Interviewer: The target is the coenzyme Q-binding protein COQ10 START domain-containing protein from Gammaproteobacteria.

Target sequence: MEVFYKVCFTCSGGRCFYQSINSFFSESFKLTKKIVKEVVVNHSRSEVLNLIFAYENYSLFIPGCISSTKKEISKSKTQGKLVFSFLNKNYIFESLNQEIEDGLKMDQVSGPFKSFRSFWRVTSANNKTLINFTAEFDTNYVLGLIATDKRINSVADKIIAAFLARLS

Starting minibinder: SIRRELRRRGIFLDFLIRREGGRLRVVGAAIRRDPDTDEEELLLPETWYFSDDMPVEDVAFKAAAEMERLLQ

The predicted pose of the binder on its target:
């Protein structure tokens, strides 16, 4: 059991001012993050799936994605490589992806997370298309403390918005 | 200009400090929060090491001063 200190400063006019210090034990520090997003669209289920499956095109529209490639391993299984540029650093995310009838499973095999798995599920409902995205991942302690649930959901929302803009 | 307007919004610093291998390890980031939407942007992650005999508050102020310098 280790003690951590979280310290916050607020910045104004180029100067930063002390706000708070809080201590906590490592057991209360959560490294596992979860994302659940649901969106309803008017586009057909096949249009949505085709966009999701074509992750070799993600660098054309996903914020921060500067390279994206797809290598077929077998029928319905592919190896993906996405490169993200963030704060002048490049992060390489390599995944094993499985295309299934109603979605895409994507599991990290190499990248910035300790573990990462996600699932797109695309179904028809009431003459519209329901898109469900779920992800579960473990961060190292650096990312886990800086990447709050609010910040992670904001990033996820921006990615979902990019998909929606691409469909239009 | 859009980047300059976004920089007018609030910035704050978050630091995590713990003992590691006989030192104090500081992991920090500068974060911009949009006051209208509450959206946050991670600007500048950094890591420092200090002597483990320094008070944690002193370490925090030193890291904040360095981050302030880097943000300029």
């Amino acid at each position: 059991m280790e003690v951590f200190y979280k310290v916050c400063f607020t910045c104004s006019g180029g100067r930063c001012f002390y706000q708070s210090i809080n201590s906590f034990f490592s057991e209360s520090f959560k490294l596992t993050k979860k994302i659940v997003k649901e969106v309803v669209v008017n586009h057909s289920r096949s249009e949505v799936l085709n966009l999701i499956f074509a992750y070799e095109n993600y660098s054309l529209f996903i914020p921060g994605c500067i390279s994206s490639t797809k290598k077929e391993i077998s029928k319905s299984k592919t190896q993906g490589k996405l490169v993200f540029s963030f704060l002048n650093k490049n992060y390489i995310f390599e995944s094993l992806n499985q295309e299934i009838e109603d979605g895409l499973k994507m599991d990290q095999v190499s990248g910035p997370f300790k573990s990462f798995r996600s699932f797109w599920r695309v179904t028809s409902a009431n003459n519209k298309t329901l898109i469900n995205f779920t992800a579960e991942f473990d961060t190292n302690y650096v990312l886990g403390l800086i990447a709050t649930d609010k910040r992670i959901n904001s990033v996820a929302d921006k990615i979902i918005a990019a998909f929606l803009a691409r469909l239009s | 200009s859009i980047r300059r307007e976004l920089r007018r919004r609030g910035i704050f610093l978050d630091f995590l400090i713990r003992r590691e291998g006989g030192r104090l390890r500081v992991v920090g980031a500068a974060i911009r929060r949009d006051p209208d939407t509450d959206e946050e942007e991670l600007l500048l992650p950094e890591t420092w090491y200090f002597s483990d005999d320094m008070p944690v508050e002193d370490v925090a102020f030193k890291a904040a001063a360095e981050m302030e310098r880097l943000l300029q």

Every structure and binding outcome here is computed, not measured.

Is the binder mutant F12E better, worse or the same as the starting design, our reference?

Designer: About the same, by prediction. F12, on the binder's first strand, rests against target T10, whereas glutamate only grazes target F9 and T10. The aromatic ring seems dispensable in this setting. The reference stays as it is.

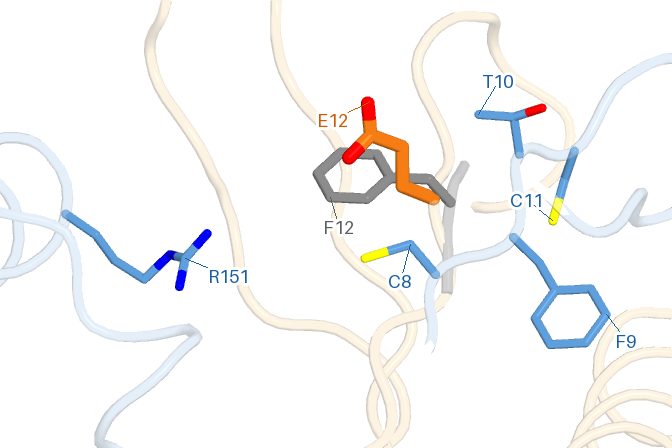
F12E near target F9 and T10, with the old side chain gray, the new one orange and target residues blue. In every panel, a dashed line is a polar contact in that particular model; the text goes by what most predictions agree on, which may be fewer bonds.

Interviewer: Is F12T+D38P a poorer binder than the reference?

Designer: Yes, it is predicted to be poorer. In the reference, F12 touches target T10, and D38, on the third strand, forms a salt bridge with target K150. Proline removes that charge and may distort the strand, but the mutant cannot be placed reliably on the target, so the cause is uncertain.

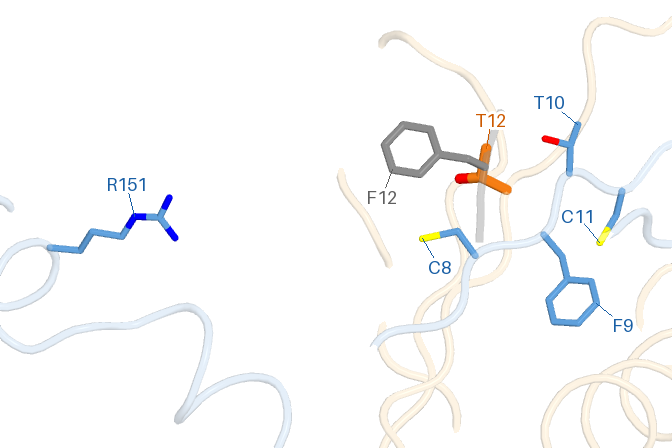
F12T with target C8, F9, T10 and C11.

Interviewer: In what direction, if any, does R19P+R25K move binding?

Designer: Upward, in the prediction. R19, on the first strand, has no stable contact, while proline brushes target E2 and V3. On the second strand, R25 lies against target Y141; lysine gives up that contact, as does binder V27. These contacts hardly explain the gain, and neither change can be credited alone. This mutant becomes the reference.

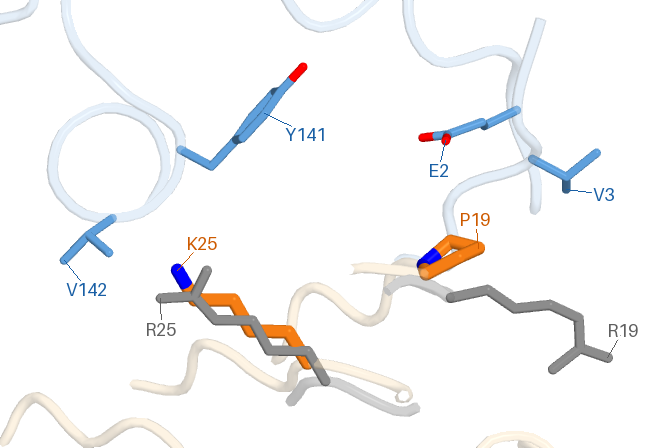
R19P+R25K with target E2, V3, Y141 and V142.

Interviewer: Compare L42W+F61A with the reference: which binds more tightly?

Designer: The reference is expected to. Its L42, on the third strand, meets target I146, and its F61, on the second helix, covers target F9 and Y18. The mutant has no dependable bound structure. Tryptophan may crowd one hydrophobic patch, or alanine may leave the other bare.

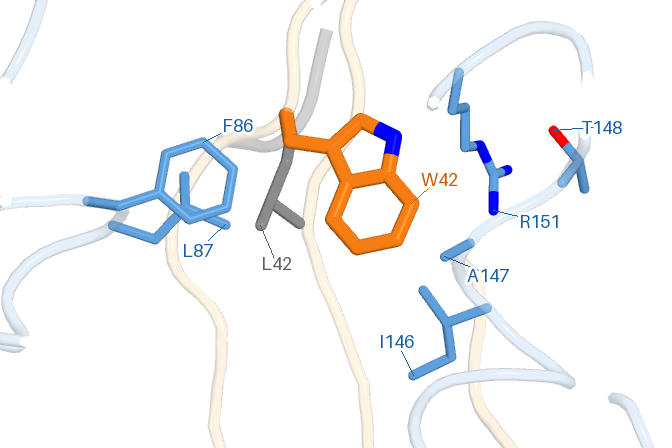
L42W with target F86, L87, I146 and R151.

Interviewer: With L16Y+F61M, is binding tightened or loosened?

Designer: Loosened, as modelled. L16, on the first strand, sits among the target's aromatic F4, F24, F29 and Y141. Tyrosine keeps only F29 of these and reaches target K6 and L145. Methionine holds target F9 but loses Y18. Either loss could outweigh the gains elsewhere, including a hydrogen bond from binder R18 to target Y141.

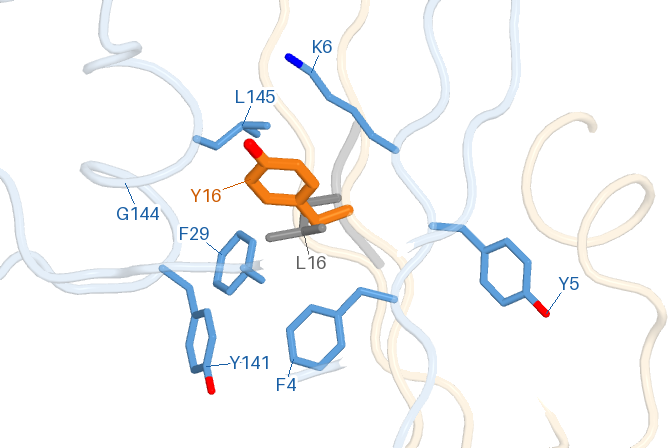
L16Y with target F4, K6, F29, Y141 and L145.

Interviewer: Does the binder do better with G10R+I11V?

Designer: Yes, predicted binding is far better. Both positions are on the first strand. Arginine lies against target T10, where glycine makes no lasting contact, and valine keeps isoleucine's packing and backbone hydrogen bond with target C11. Binder P19 and V27 pick up target F4 and Y141 respectively, though binder D14 loses its salt bridge to target K6. Replacing a flexible glycine may steady the strand, but neither change is tested alone. Both carry forward into the reference.

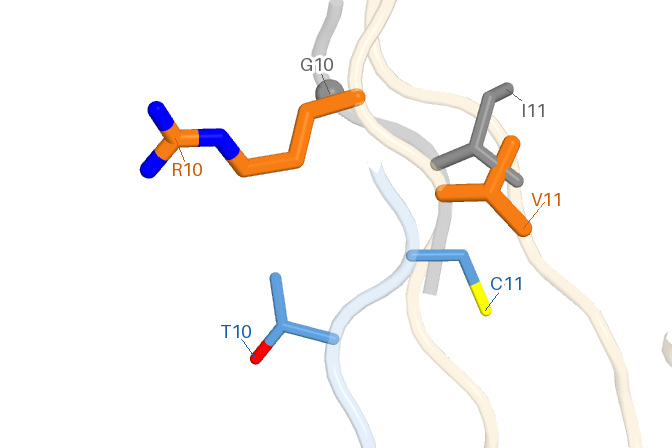
G10R+I11V with target T10 and C11, the old binder laid onto the new pose.

Interviewer: Is V11L better, worse or the same?

Designer: Far worse, by prediction. Leucine keeps both kinds of contact with target C11, yet binder P19 loses target F4 and binder I31 loses target I146. The local contacts do not explain the drop. Valine branches next to the backbone and suits a strand better than leucine, which may matter for alignment.

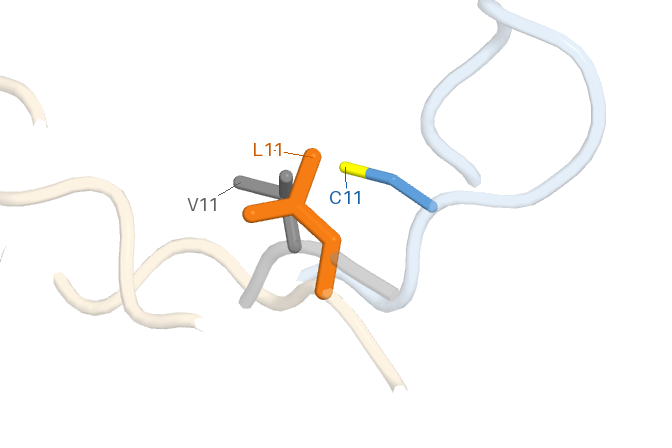
V11L beside target C11.

Interviewer: Is L16H a poorer binder than the reference?

Designer: Yes, poorer as computed. Leucine touches target F4, F29 and Y141; histidine retains F29 but trades the others for target K6 and L145. Binder P19 also parts from target F4. A polar ring probably suits this aromatic patch less well than leucine.

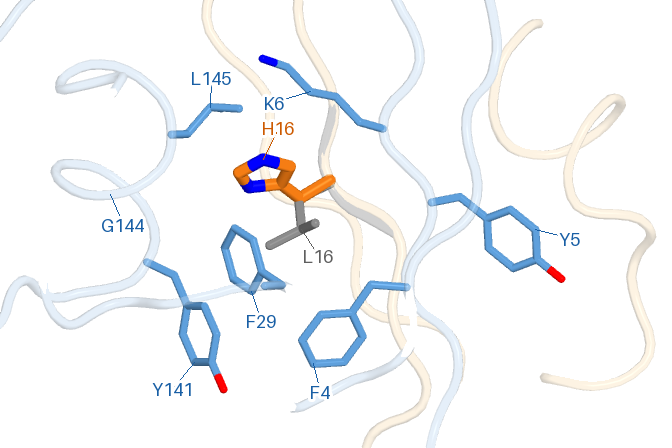
L16H with target F4, K6, F29, Y141 and L145.

Interviewer: Which way, if any, does P45V+A64I move binding?

Designer: Sharply downward, in the prediction. On the third strand, valine settles against target V142, which proline only skims. On the second helix, isoleucine touches target F9 as alanine does. However, binder F15 loses its packing against target V7 and F9, and binder L13 loses target C16. Extra bulk at 64 may push the first strand's side chains away, though removing the proline could also contribute.

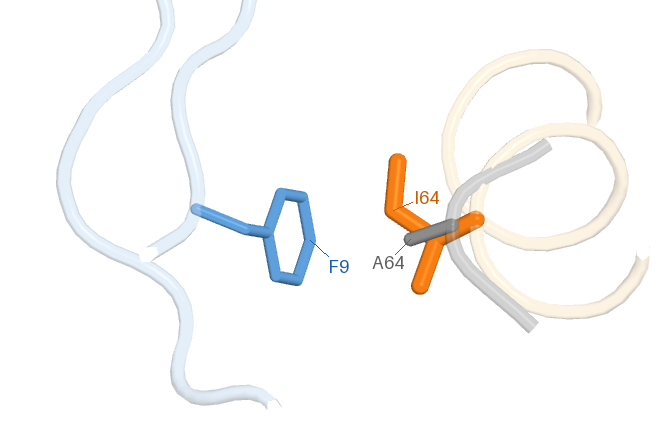
A64I beside target F9.

Interviewer: Between V11K and the reference, which binds more tightly?

Designer: The reference, as modelled. Lysine preserves the backbone hydrogen bond to target C11 but not valine's packing there. Target C16 loses its contact with binder L13 and its hydrogen bond with binder E68. A new hydrogen bond between binder L42 and target K89 apparently does not compensate. Backbone pairing alone seems insufficient at position 11.

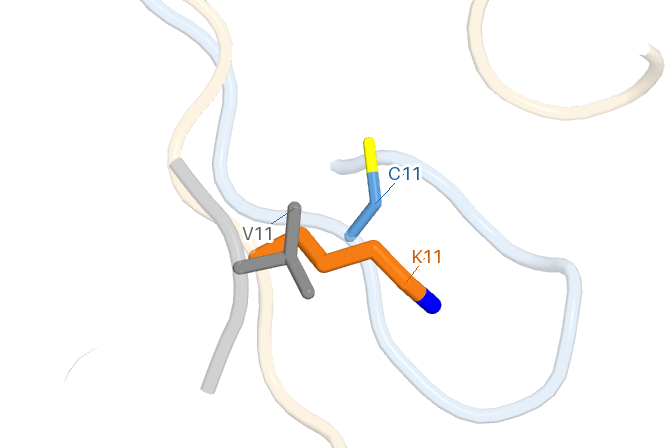
V11K beside target C11.

Interviewer: Does E41K+L42V tighten or loosen binding?

Designer: It is predicted to loosen it greatly. On the third strand, lysine touches target N88 just as glutamate does. Valine keeps leucine's backbone bond to target L87 and contact with I146, but leans on target L87 instead of K89. Binder P19 loses target F4. A positive charge near target K89 might be unwelcome, or valine might be too short; the two effects cannot be separated.

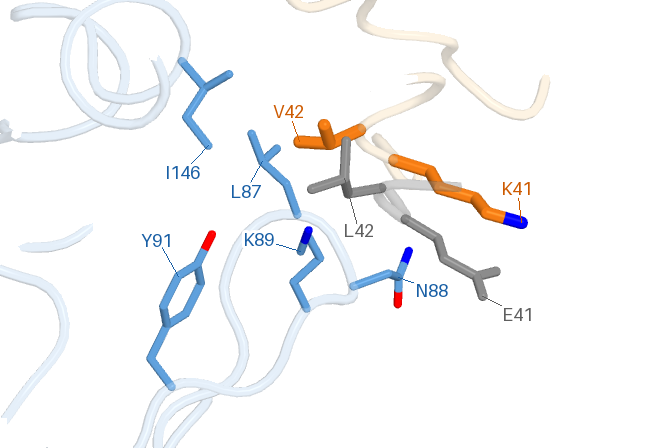
E41K+L42V with target L87, N88, K89 and I146.

Interviewer: Does the binder do better with E41S?

Designer: Yes, computed binding improves. Serine keeps glutamate's contact with target N88 and adds a hydrogen bond to it. A short side chain with a hydroxyl suits a nearby asparagine, which plausibly accounts for the gain. E41S joins the reference.

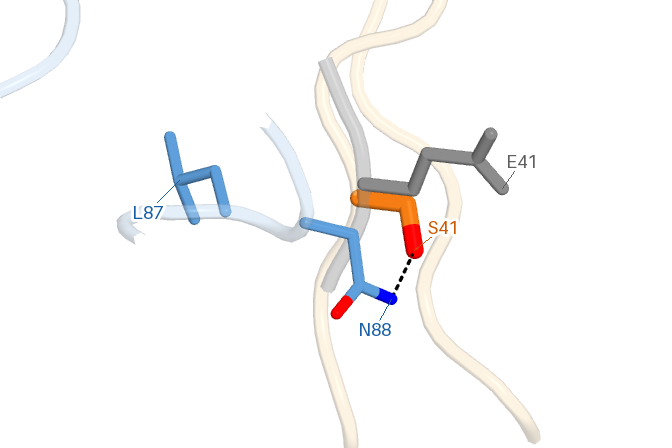
E41S with target L87 and N88.

Interviewer: Is R9Q+L16H better, worse or the same?

Designer: Far worse, by prediction. Binder R9, in a loop, only grazes target C11, while glutamine makes a backbone hydrogen bond there. Histidine keeps leucine's aromatic partners and adds a hydrogen bond to target E2. Meanwhile binder P19 loses target E2 and F4, and binder L42 loses its packing against target L87. The added hydrogen bonds seem not to repay the lost packing or the cost of burying a polar ring.

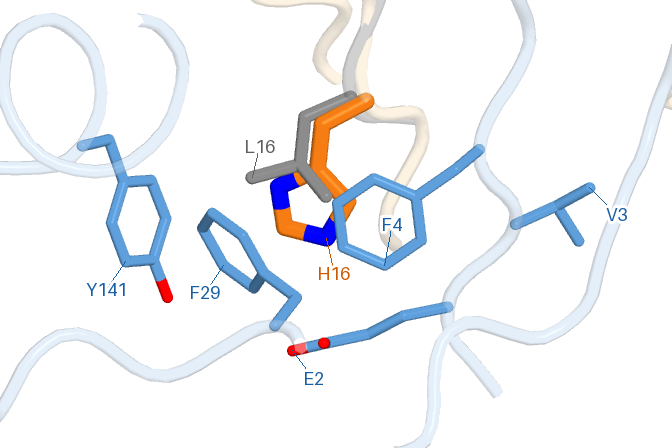
L16H with target E2, F4, F29 and Y141, the old binder laid onto the new pose.

Interviewer: Is F12E+G28A a poorer binder than the reference?

Designer: Yes, it is expected to be poorer. Glutamate exchanges phenylalanine's contact with target T10 for a salt bridge to target R151. On the second strand, alanine loses glycine's faint touch on target L145, and binder V11 no longer nestles against target C11. F12E alone is neutral in the starting design, but the reference has since changed, so G28A cannot simply take the blame.

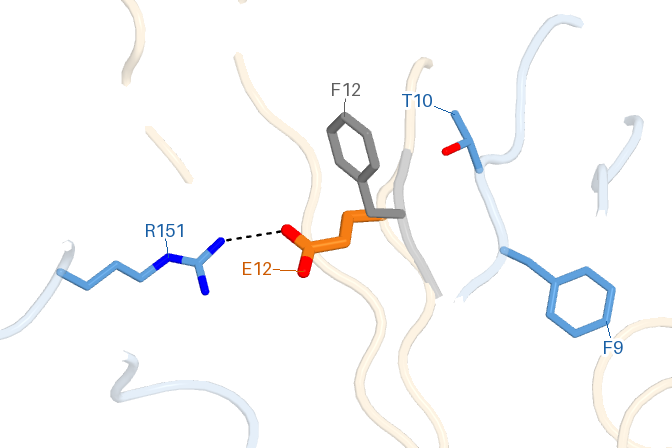
F12E with target F9, T10 and R151.

Interviewer: In what direction, if any, does L16I+E40L move binding?

Designer: Steeply downward, as modelled. Isoleucine keeps target F29 but leaves F4 and Y141 for target K6, F24 and L145. On the third strand, leucine replaces E40's salt bridge to target R151 with packing against target L87 and R151. The altered shape at 16, the missing charge pair or both could be responsible.

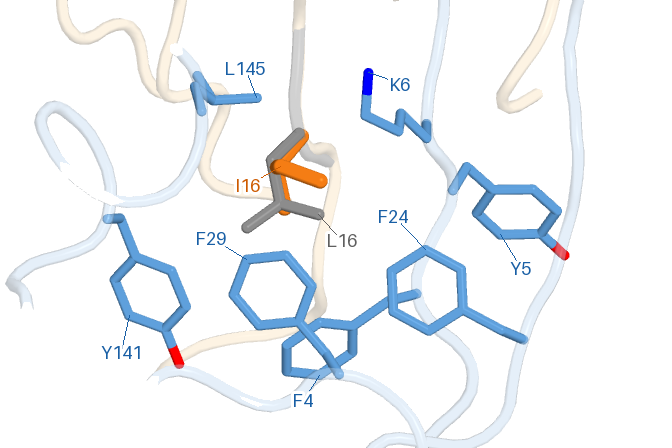
L16I with target F4, K6, F24, F29, Y141 and L145.

Interviewer: Compare R8G+F12E with the reference: which binds more tightly?

Designer: The reference, by a wide predicted margin. Neither arginine nor glycine at position 8 holds a target contact, though glycine could weaken the first helix, where it sits. E12 again leaves target T10 and pairs with R151, also touching target C8. Binder V11 again loses its packing against target C11, and binder E68 loses its hydrogen bond to target C16. The new salt bridge may come at the expense of the neighbouring fit.

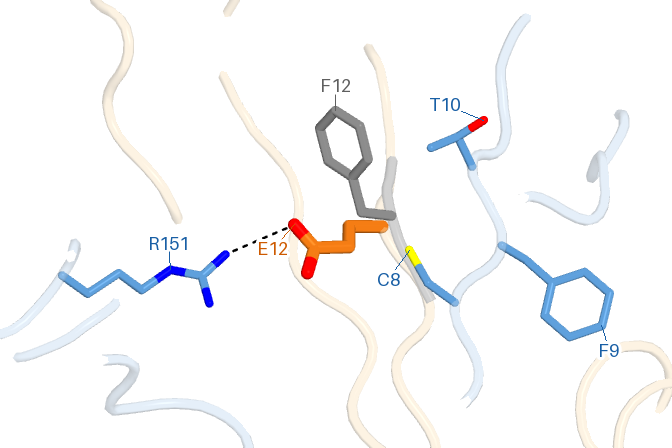
F12E with target C8, F9, T10 and R151.

Interviewer: With L16H alone, now that the reference carries S41, is binding tightened or loosened?

Designer: Greatly loosened, in the prediction. Histidine keeps target F4 but swaps F29 and Y141 for target K6 and L145. Binder P19 loses target F4, and binder E68 loses its hydrogen bond to target C16. This suggests that histidine is enough to explain the drop with R9Q+L16H. Its partners vary between mutants, but it is disfavored each time.

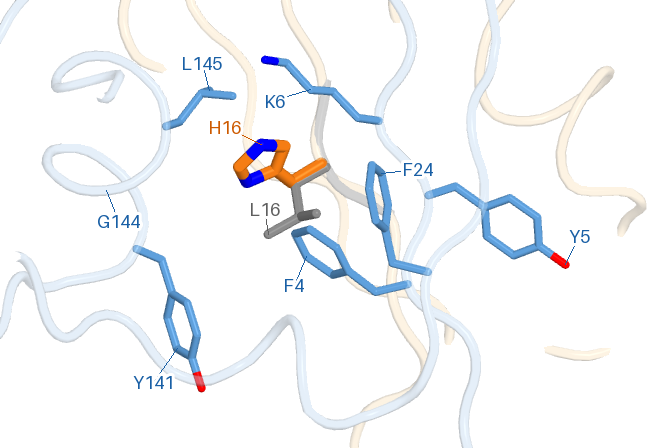
L16H with target F4, K6, Y141 and L145.

Interviewer: Which design comes out best overall?

Designer: The starting design with G10R+I11V+R19P+R25K+E41S. It is predicted to bind far better than the start, and its interface is modelled with confidence.

Final sequence: SIRRELRRRRVFLDFLIRPEGGRLKVVGAAIRRDPDTDEESLLLPETWYFSDDMPVEDVAFKAAAEMERLLQ

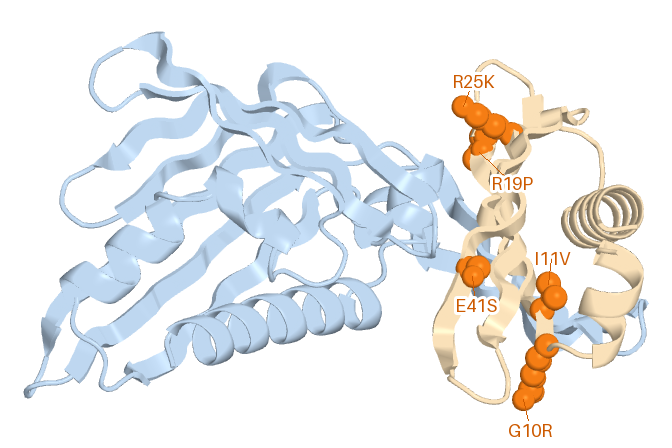
The whole final complex, with the target pale blue, the binder pale orange and side chains that differ from the start as orange spheres.

Interviewer: What does this target want from a binder?

Designer: The predictions favor a paired strand, with binder residues 11, 13, 15 and 17 making backbone hydrogen bonds to target C11, F9, V7 and Y5. Hydrophobic side chains cover that target strand: L13 and F15, with V56, A60, F61 and a small A64 from the second helix. Valine is preferred to leucine or lysine at 11, and leucine at 16 fits the target's aromatic F4, F29 and Y141. R10 with V11, and P19 with K25, are favored as pairs.

On the binder's third strand, the favored design has an acidic E40 facing target R151, a small hydrogen-bonding S41 at target N88, and L42 against target L87, K89 and I146.

The predictions argue most directly against histidine at 16 and leucine or lysine at 11. Tyrosine or isoleucine at 16, more bulk at 64, and replacements of E40, L42 or F61 also fare poorly, though each appears only alongside another change. An extra salt bridge or hydrogen bond is not favored when existing packing is lost with it.